# A minibinder against a DUF4404 family protein

The target was a DUF4404 family protein from Methylococcales, possibly one domain of it. Its site was a mostly helical surface of mixed nonpolar and charged side chains, faced by helices 2 and 3 of a 76-residue minibinder.

Target sequence: MIQDTIVKINALIERADRLTSEQRRQLLDLIAQLQRDIQLIETVDHEQAQSVAVLAKLASHEYLRAEQNPELIAMAEKGLALAIEDYEESHPKLYQTLQSLCIALRGLGV

Starting binder sequence: SPASPFLSSFFSLASSASEEEEEGEEDDDVGRRVILIRGLQAALLMYQEAKKNGSDEEEEILELLERFVDAIIEMP

A model of the two together, with the target as the first chain:
């Protein structure tokens, strides 16, 4: 269920010891926005909404992992790009939220 | 639908390797990791093709993708 996936992403961010308080707040704000953006498309395209949530979970988890696997990170980013490539014009808010999430995750420098 | 027998078999192989070889050596964890990563890669490629072709198999492929993601997240 998409809501369960969002809860898991929030838990990952809350538990990540490497995050500063500002990084944690930034990521939690982005996930809250992602949840709202996904809710707007869920009734129209549930499978796309699910794919975005699942791939956001993978990306968040793999960027926050103590020893990152570059191959998994690349797959997660490619998967997110694939999941939203049709939404840049129709759902620009969702597209922007996911770009901001990826930028924030890359900025962790871990 | 027989659309994802490849992915389903691949996931079963990863699950069997984890459960049956736990007591042998930690080498089965490496084998399981490779299987899960390759399964995720295959699931993403199949998902891309299903989206492009408008395939009615998209939902099944997404379910398998989620199972691989969850299994990978459980890896240490």

All structures and binding effects came from computation, not measurement. Each trial was compared with the reference, the best design so far. Substitutions, all in the binder, came in pairs, so neither member could be judged alone.

## Contacts along the binder's helices

In trial 1, Glu59His with Ile72Phe was predicted to be severely damaging. On helix 3, Glu59 had sat near the like-charged target Glu47, while Ile72 packed against target Leu72 and hydrogen-bonded to target Arg65 through its backbone. The variant had no reliable placement; the bulkier ring may have outweighed any relief of repulsion.

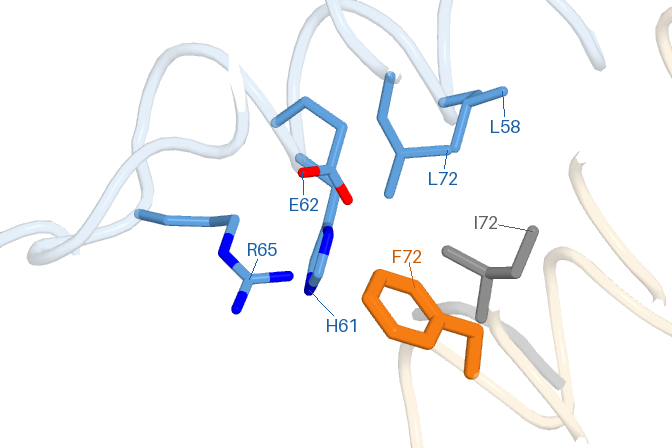
Ile72Phe near target Leu58, Arg65 and Leu72, with the old side chain gray, the new one orange and target residues blue. Only one of the repeated predictions is pictured each time, with dashes for its possible hydrogen bonds; the text goes by what most predictions agree on, which may be fewer bonds.

Trial 2, Gln41Phe and Lys51Ser, was also predicted to be very damaging, and its binding mode was uncertain. On helix 2, Gln41 had rested on target Met75, and Lys51 had bonded to target Gln48 and Asp86. Serine lacks lysine's reach and charge, a possible cause.

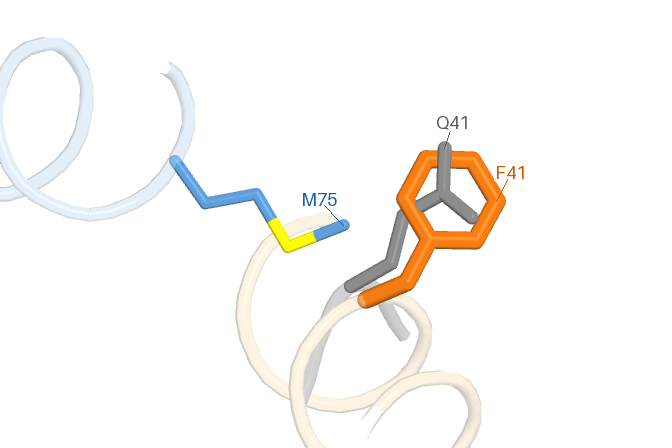
Gln41Phe beside target Met75, overlaid on the reference pose.

Leu40Ile and Glu66Gln, in trial 3, were predicted to be highly damaging. Leu40 had only grazed the target from helix 2, whereas Glu66 on helix 3 hydrogen-bonded to target Gln50 and lay against Val54. Glutamine can still hydrogen-bond, so these contacts did not readily explain the loss of a dependable pose.

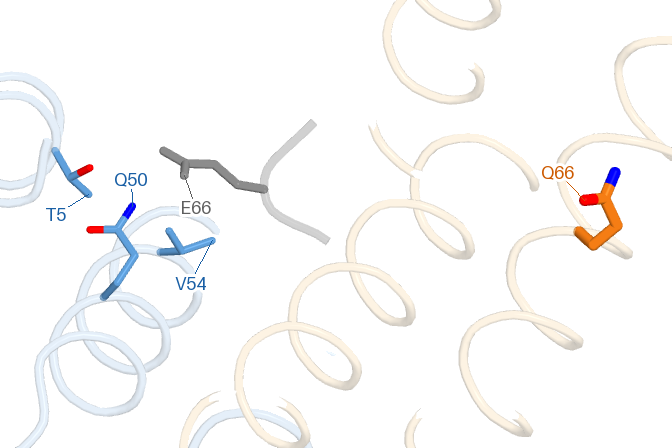
Glu66Gln near target Gln50 and Val54, superimposed on the reference pose.

Trial 4 combined Ile37Leu with Arg38Gly, a strongly damaging pair in the prediction. Ile37 had covered target Leu72 and Met75, and Arg38 had formed a salt bridge with target Glu71. No convincing complex emerged, perhaps because glycine removed that charge and loosened helix 2.

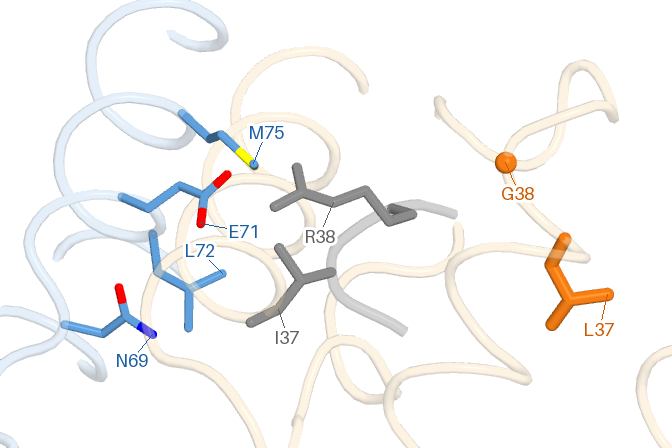
Ile37Leu and Arg38Gly near target Glu71, Leu72 and Met75, overlaid on the reference pose.

## The polar contacts and their neighbors

For trial 5, Lys51Leu with Glu66Asp, the predicted effect was heavily damaging. Leu51 gave up lysine's polar bonds and merely brushed target Gln48 and Leu82. The shorter Asp66 stayed against target Val54 but traded the Gln50 hydrogen bond for a salt bridge with target Lys57. New contacts elsewhere, including binder Asp70 with target Lys8, apparently did not compensate.

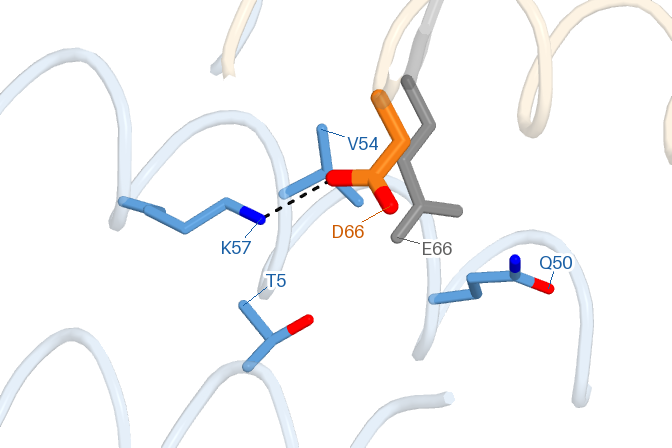
Glu66Asp among target Gln50, Val54 and Lys57.

Ile37Val and Asp70Val were predicted to be severely damaging in trial 6, leaving the binder's position unresolved. Valine shortened the side chain covering target Leu72 and Met75, and at position 70 it could not maintain the salt bridge to target Lys57. Either loss could have mattered.

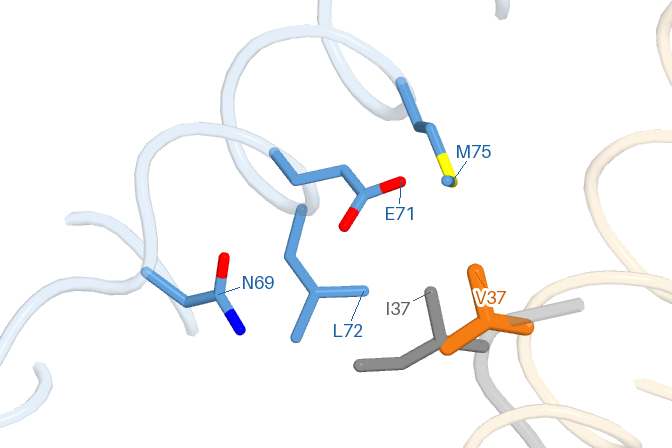
Ile37Val near target Leu72 and Met75, superimposed on the reference pose.

Trial 7 introduced Glu58Leu and Glu66Phe, predicted to be very damaging. Glu58 had scarcely reached target Glu47 and Gln48 from helix 3, but phenylalanine at 66 could not reproduce the hydrogen bond to target Gln50. That may explain why no clear pose was found.

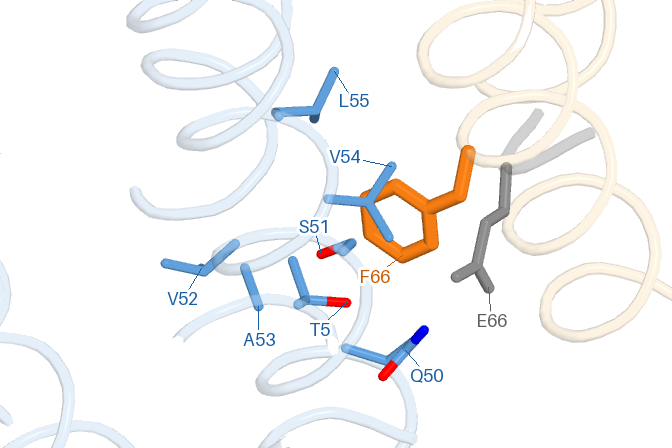
Glu66Phe near target Gln50 and Val54, overlaid on the reference pose.

The prediction for trial 8, Tyr47Phe with Glu66Pro, was again strongly damaging, with no trustworthy placement. Tyr47, on helix 2 against target Ser51, lost only its hydroxyl. Proline removed the group that bonded to target Gln50 and probably distorted helix 3. The starting design remained the reference.

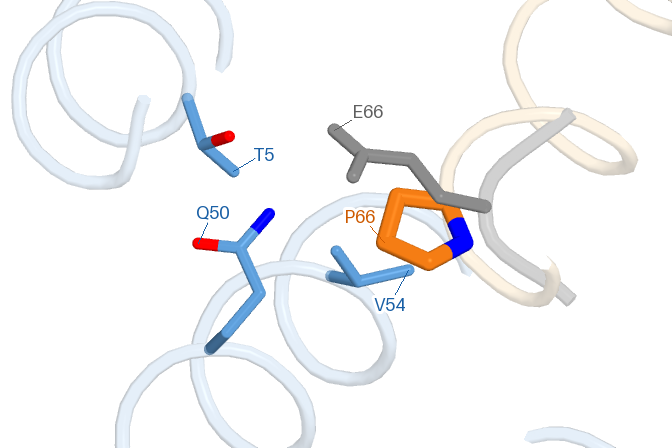
Glu66Pro near target Gln50 and Val54, laid over the reference pose.

## The surface from target Glu47 to Met75

In trial 9, Leu44Gln with Glu58Ala was predicted to be advantageous. On helix 2, Leu44 had packed against target Met75; Gln44 only skimmed it and nearby residues. Ala58 barely reached target Glu47, but binder Tyr47 gained packing on that residue and a hydrogen bond to the target Gln48 backbone, while binder Lys51 gained a salt bridge to Glu47. Removing an acid may have eased the approach to this acidic patch. The variant became the reference.

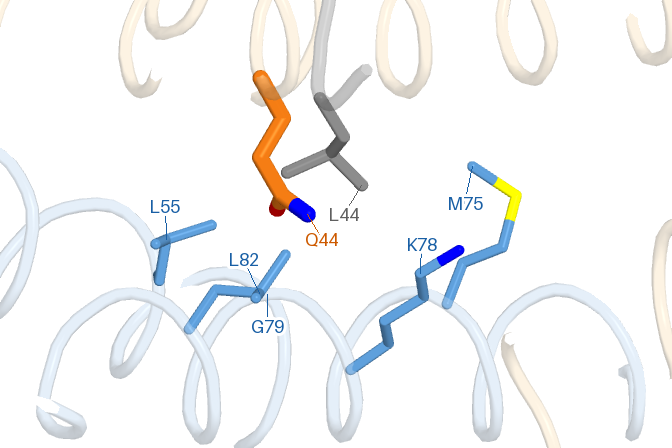
Leu44Gln near target Leu55, Met75, Lys78 and Gly79.

Trial 10, Glu59Pro and Val69Leu, was predicted to be highly damaging, and the docking was uncertain. Proline removed the like charge near target Glu47 but may have disrupted helix 3. Val69 had fitted against target Val54 and Leu58, where leucine was possibly too long.

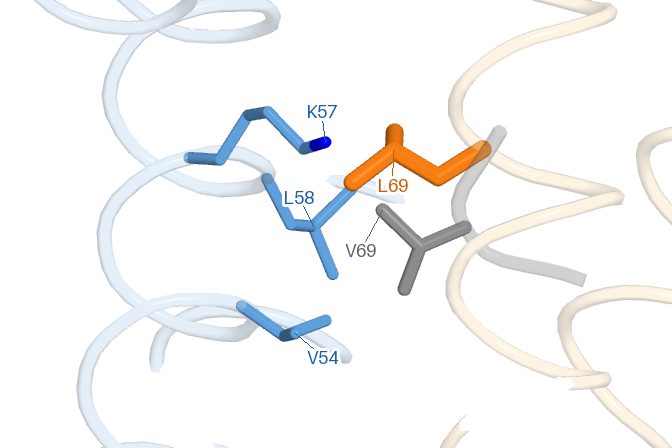
Val69Leu beside target Val54, Lys57 and Leu58.

Leu40Ile returned with Leu62Ile in trial 11, for a severely damaging predicted effect. Leu40 had lightly touched target Leu58 and Met75, while Leu62 on helix 3 lay across target Glu47, Gln50 and Ser51. No reliable arrangement appeared; isoleucine's branching near the backbone may have suited these helical positions less well.

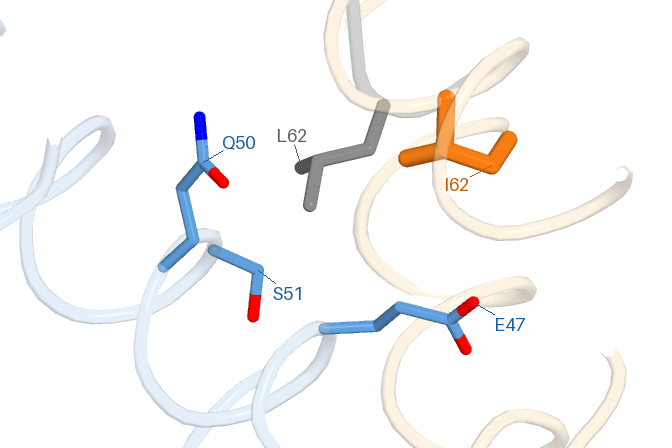
Leu62Ile near target Glu47, Gln50 and Ser51, overlaid on the reference pose.

Trial 12 paired Lys51Gln with Leu62Tyr and was predicted to be very damaging, without a credible pose. Neutral glutamine could not keep the salt bridges Lys51 now made with target Asp45 and Glu47, and tyrosine may have fitted poorly over target Gln50 and Ser51.

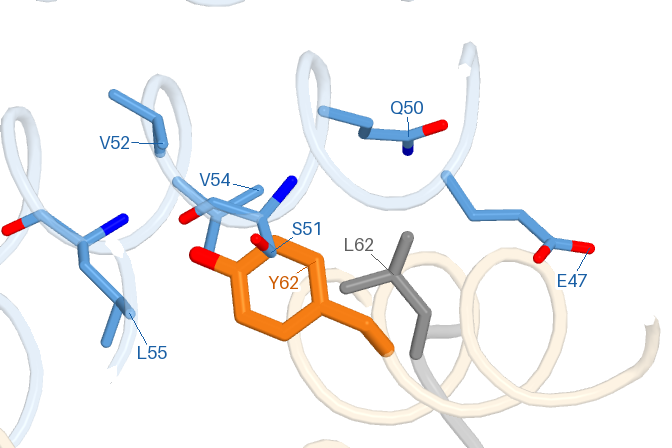
Leu62Tyr near target Glu47, Gln50 and Ser51, superimposed on the reference pose.

Tyr47Arg and Ile72Glu, in trial 13, were predicted to be heavily damaging. Tyr47 had packed on target Glu47, Gln48 and Ser51 and hydrogen-bonded to the first two. Losing that ring, or placing a charge against target Leu72, could account for the undefined binding mode.

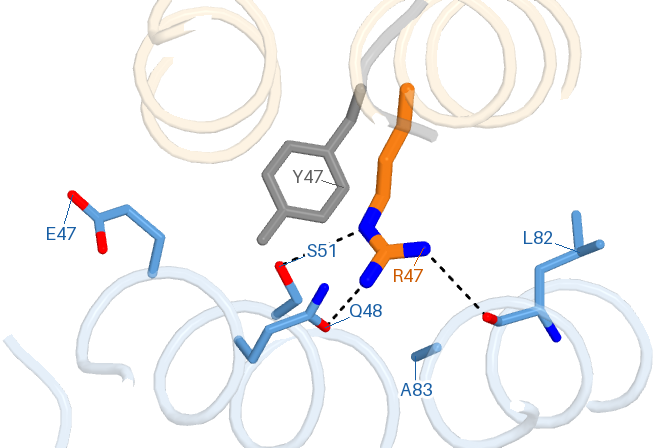
Tyr47Arg near target Glu47, Gln48 and Ser51.

In trial 14, Ser4Phe with Leu62Glu was predicted to be damaging, though less severely. Loop position 4 made no lasting target contact either way. Glu62 kept leucine's packing partners, and binder Ile73 gained contact with target Leu58, but the new acid beside target Glu47 was plausibly unfavorable.

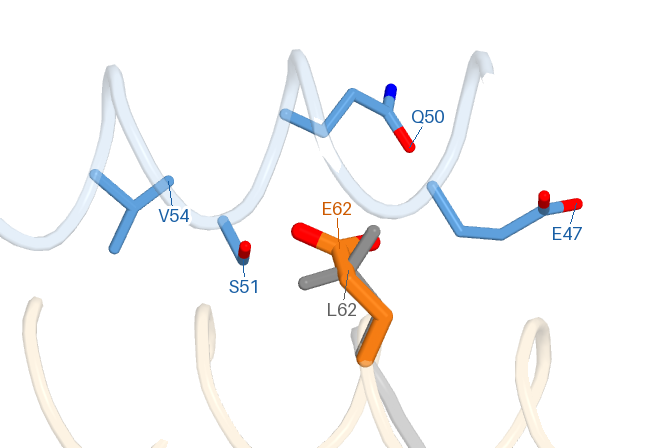
Leu62Glu against target Glu47, Gln50 and Ser51.

## The target's Leu82 patch and Arg65 edge

Trial 15, Gln41Arg with Gln48Phe, was predicted to be advantageous. Arg41 kept the packing on target Met75 and added a salt bridge to target Glu71, which binder Ile37 now also touched. On helix 2, Gln48 had packed only on target Leu82; Phe48 covered Leu55, Gly79, Leu82 and Ala83. Charge pairing and broader nonpolar burial could both have contributed. This became the reference.

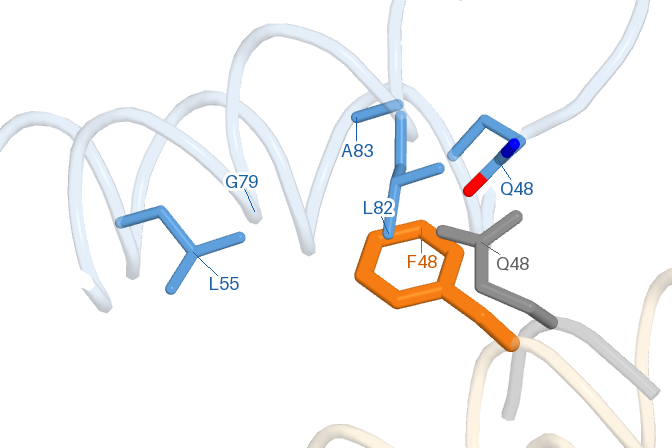
Gln48Phe against target Leu55, Gly79, Leu82 and Ala83.

Ile72Met with Ile73Glu was predicted to be strongly damaging in trial 16. At the end of helix 3, Met72 preserved isoleucine's contacts. Glu73 stayed against target His61 but lost the backbone hydrogen bond to it and the packing on target Lys57. Binder Asp70 gained a salt bridge to target Lys8, while the Glu66 bridge to target Lys57 and the Ile37 contact with target Glu71 disappeared. These changes pointed tentatively to position 73.

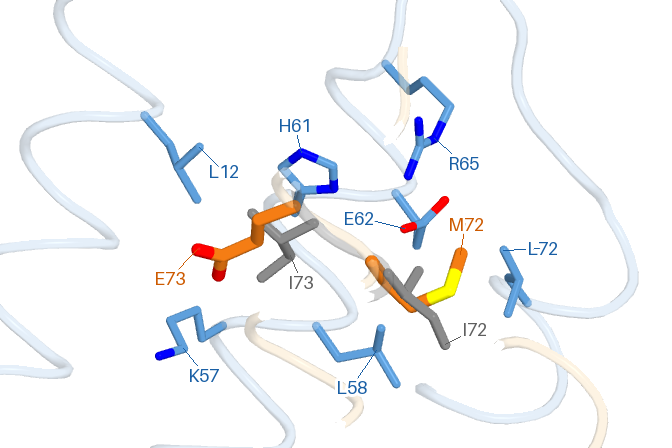
Ile72Met and Ile73Glu near target Lys57, His61, Arg65 and Leu72.

## What the target wants from a binder

The best design came from trial 15 and carried Gln41Arg, Leu44Gln, Gln48Phe and Glu58Ala. It was predicted to bind far better than the start, with a confidently modelled interface in which Gln44 hydrogen-bonded to the target Met75 backbone.

Final binder sequence: SPASPFLSSFFSLASSASEEEEEGEEDDDVGRRVILIRGLRAAQLMYFEAKKNGSDEAEEILELLERFVDAIIEMP

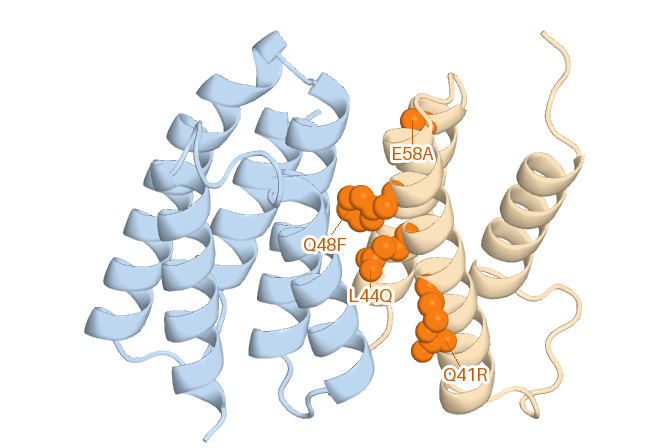
The final complex, with the target pale blue, the binder pale orange and side chains differing from the start as orange spheres.

On helix 2, the predictions favored an aromatic ring at 48 over the target's Leu82 patch, tyrosine at 47, isoleucine at 37, and positive charges at 41 for target Glu71 and at 51 for target Asp45 and Glu47. On helix 3, they favored retaining aliphatic Leu62, Val69, Ile72 and Ile73, with Glu66 and Asp70 facing target Lys57. The binder's C-terminal backbone held target Arg65.

Within the limits of paired substitutions, the predictions argued against helix prolines or glycines, added acid near target Glu47, charges at 72 or 73, and replacing Lys51 or Glu66.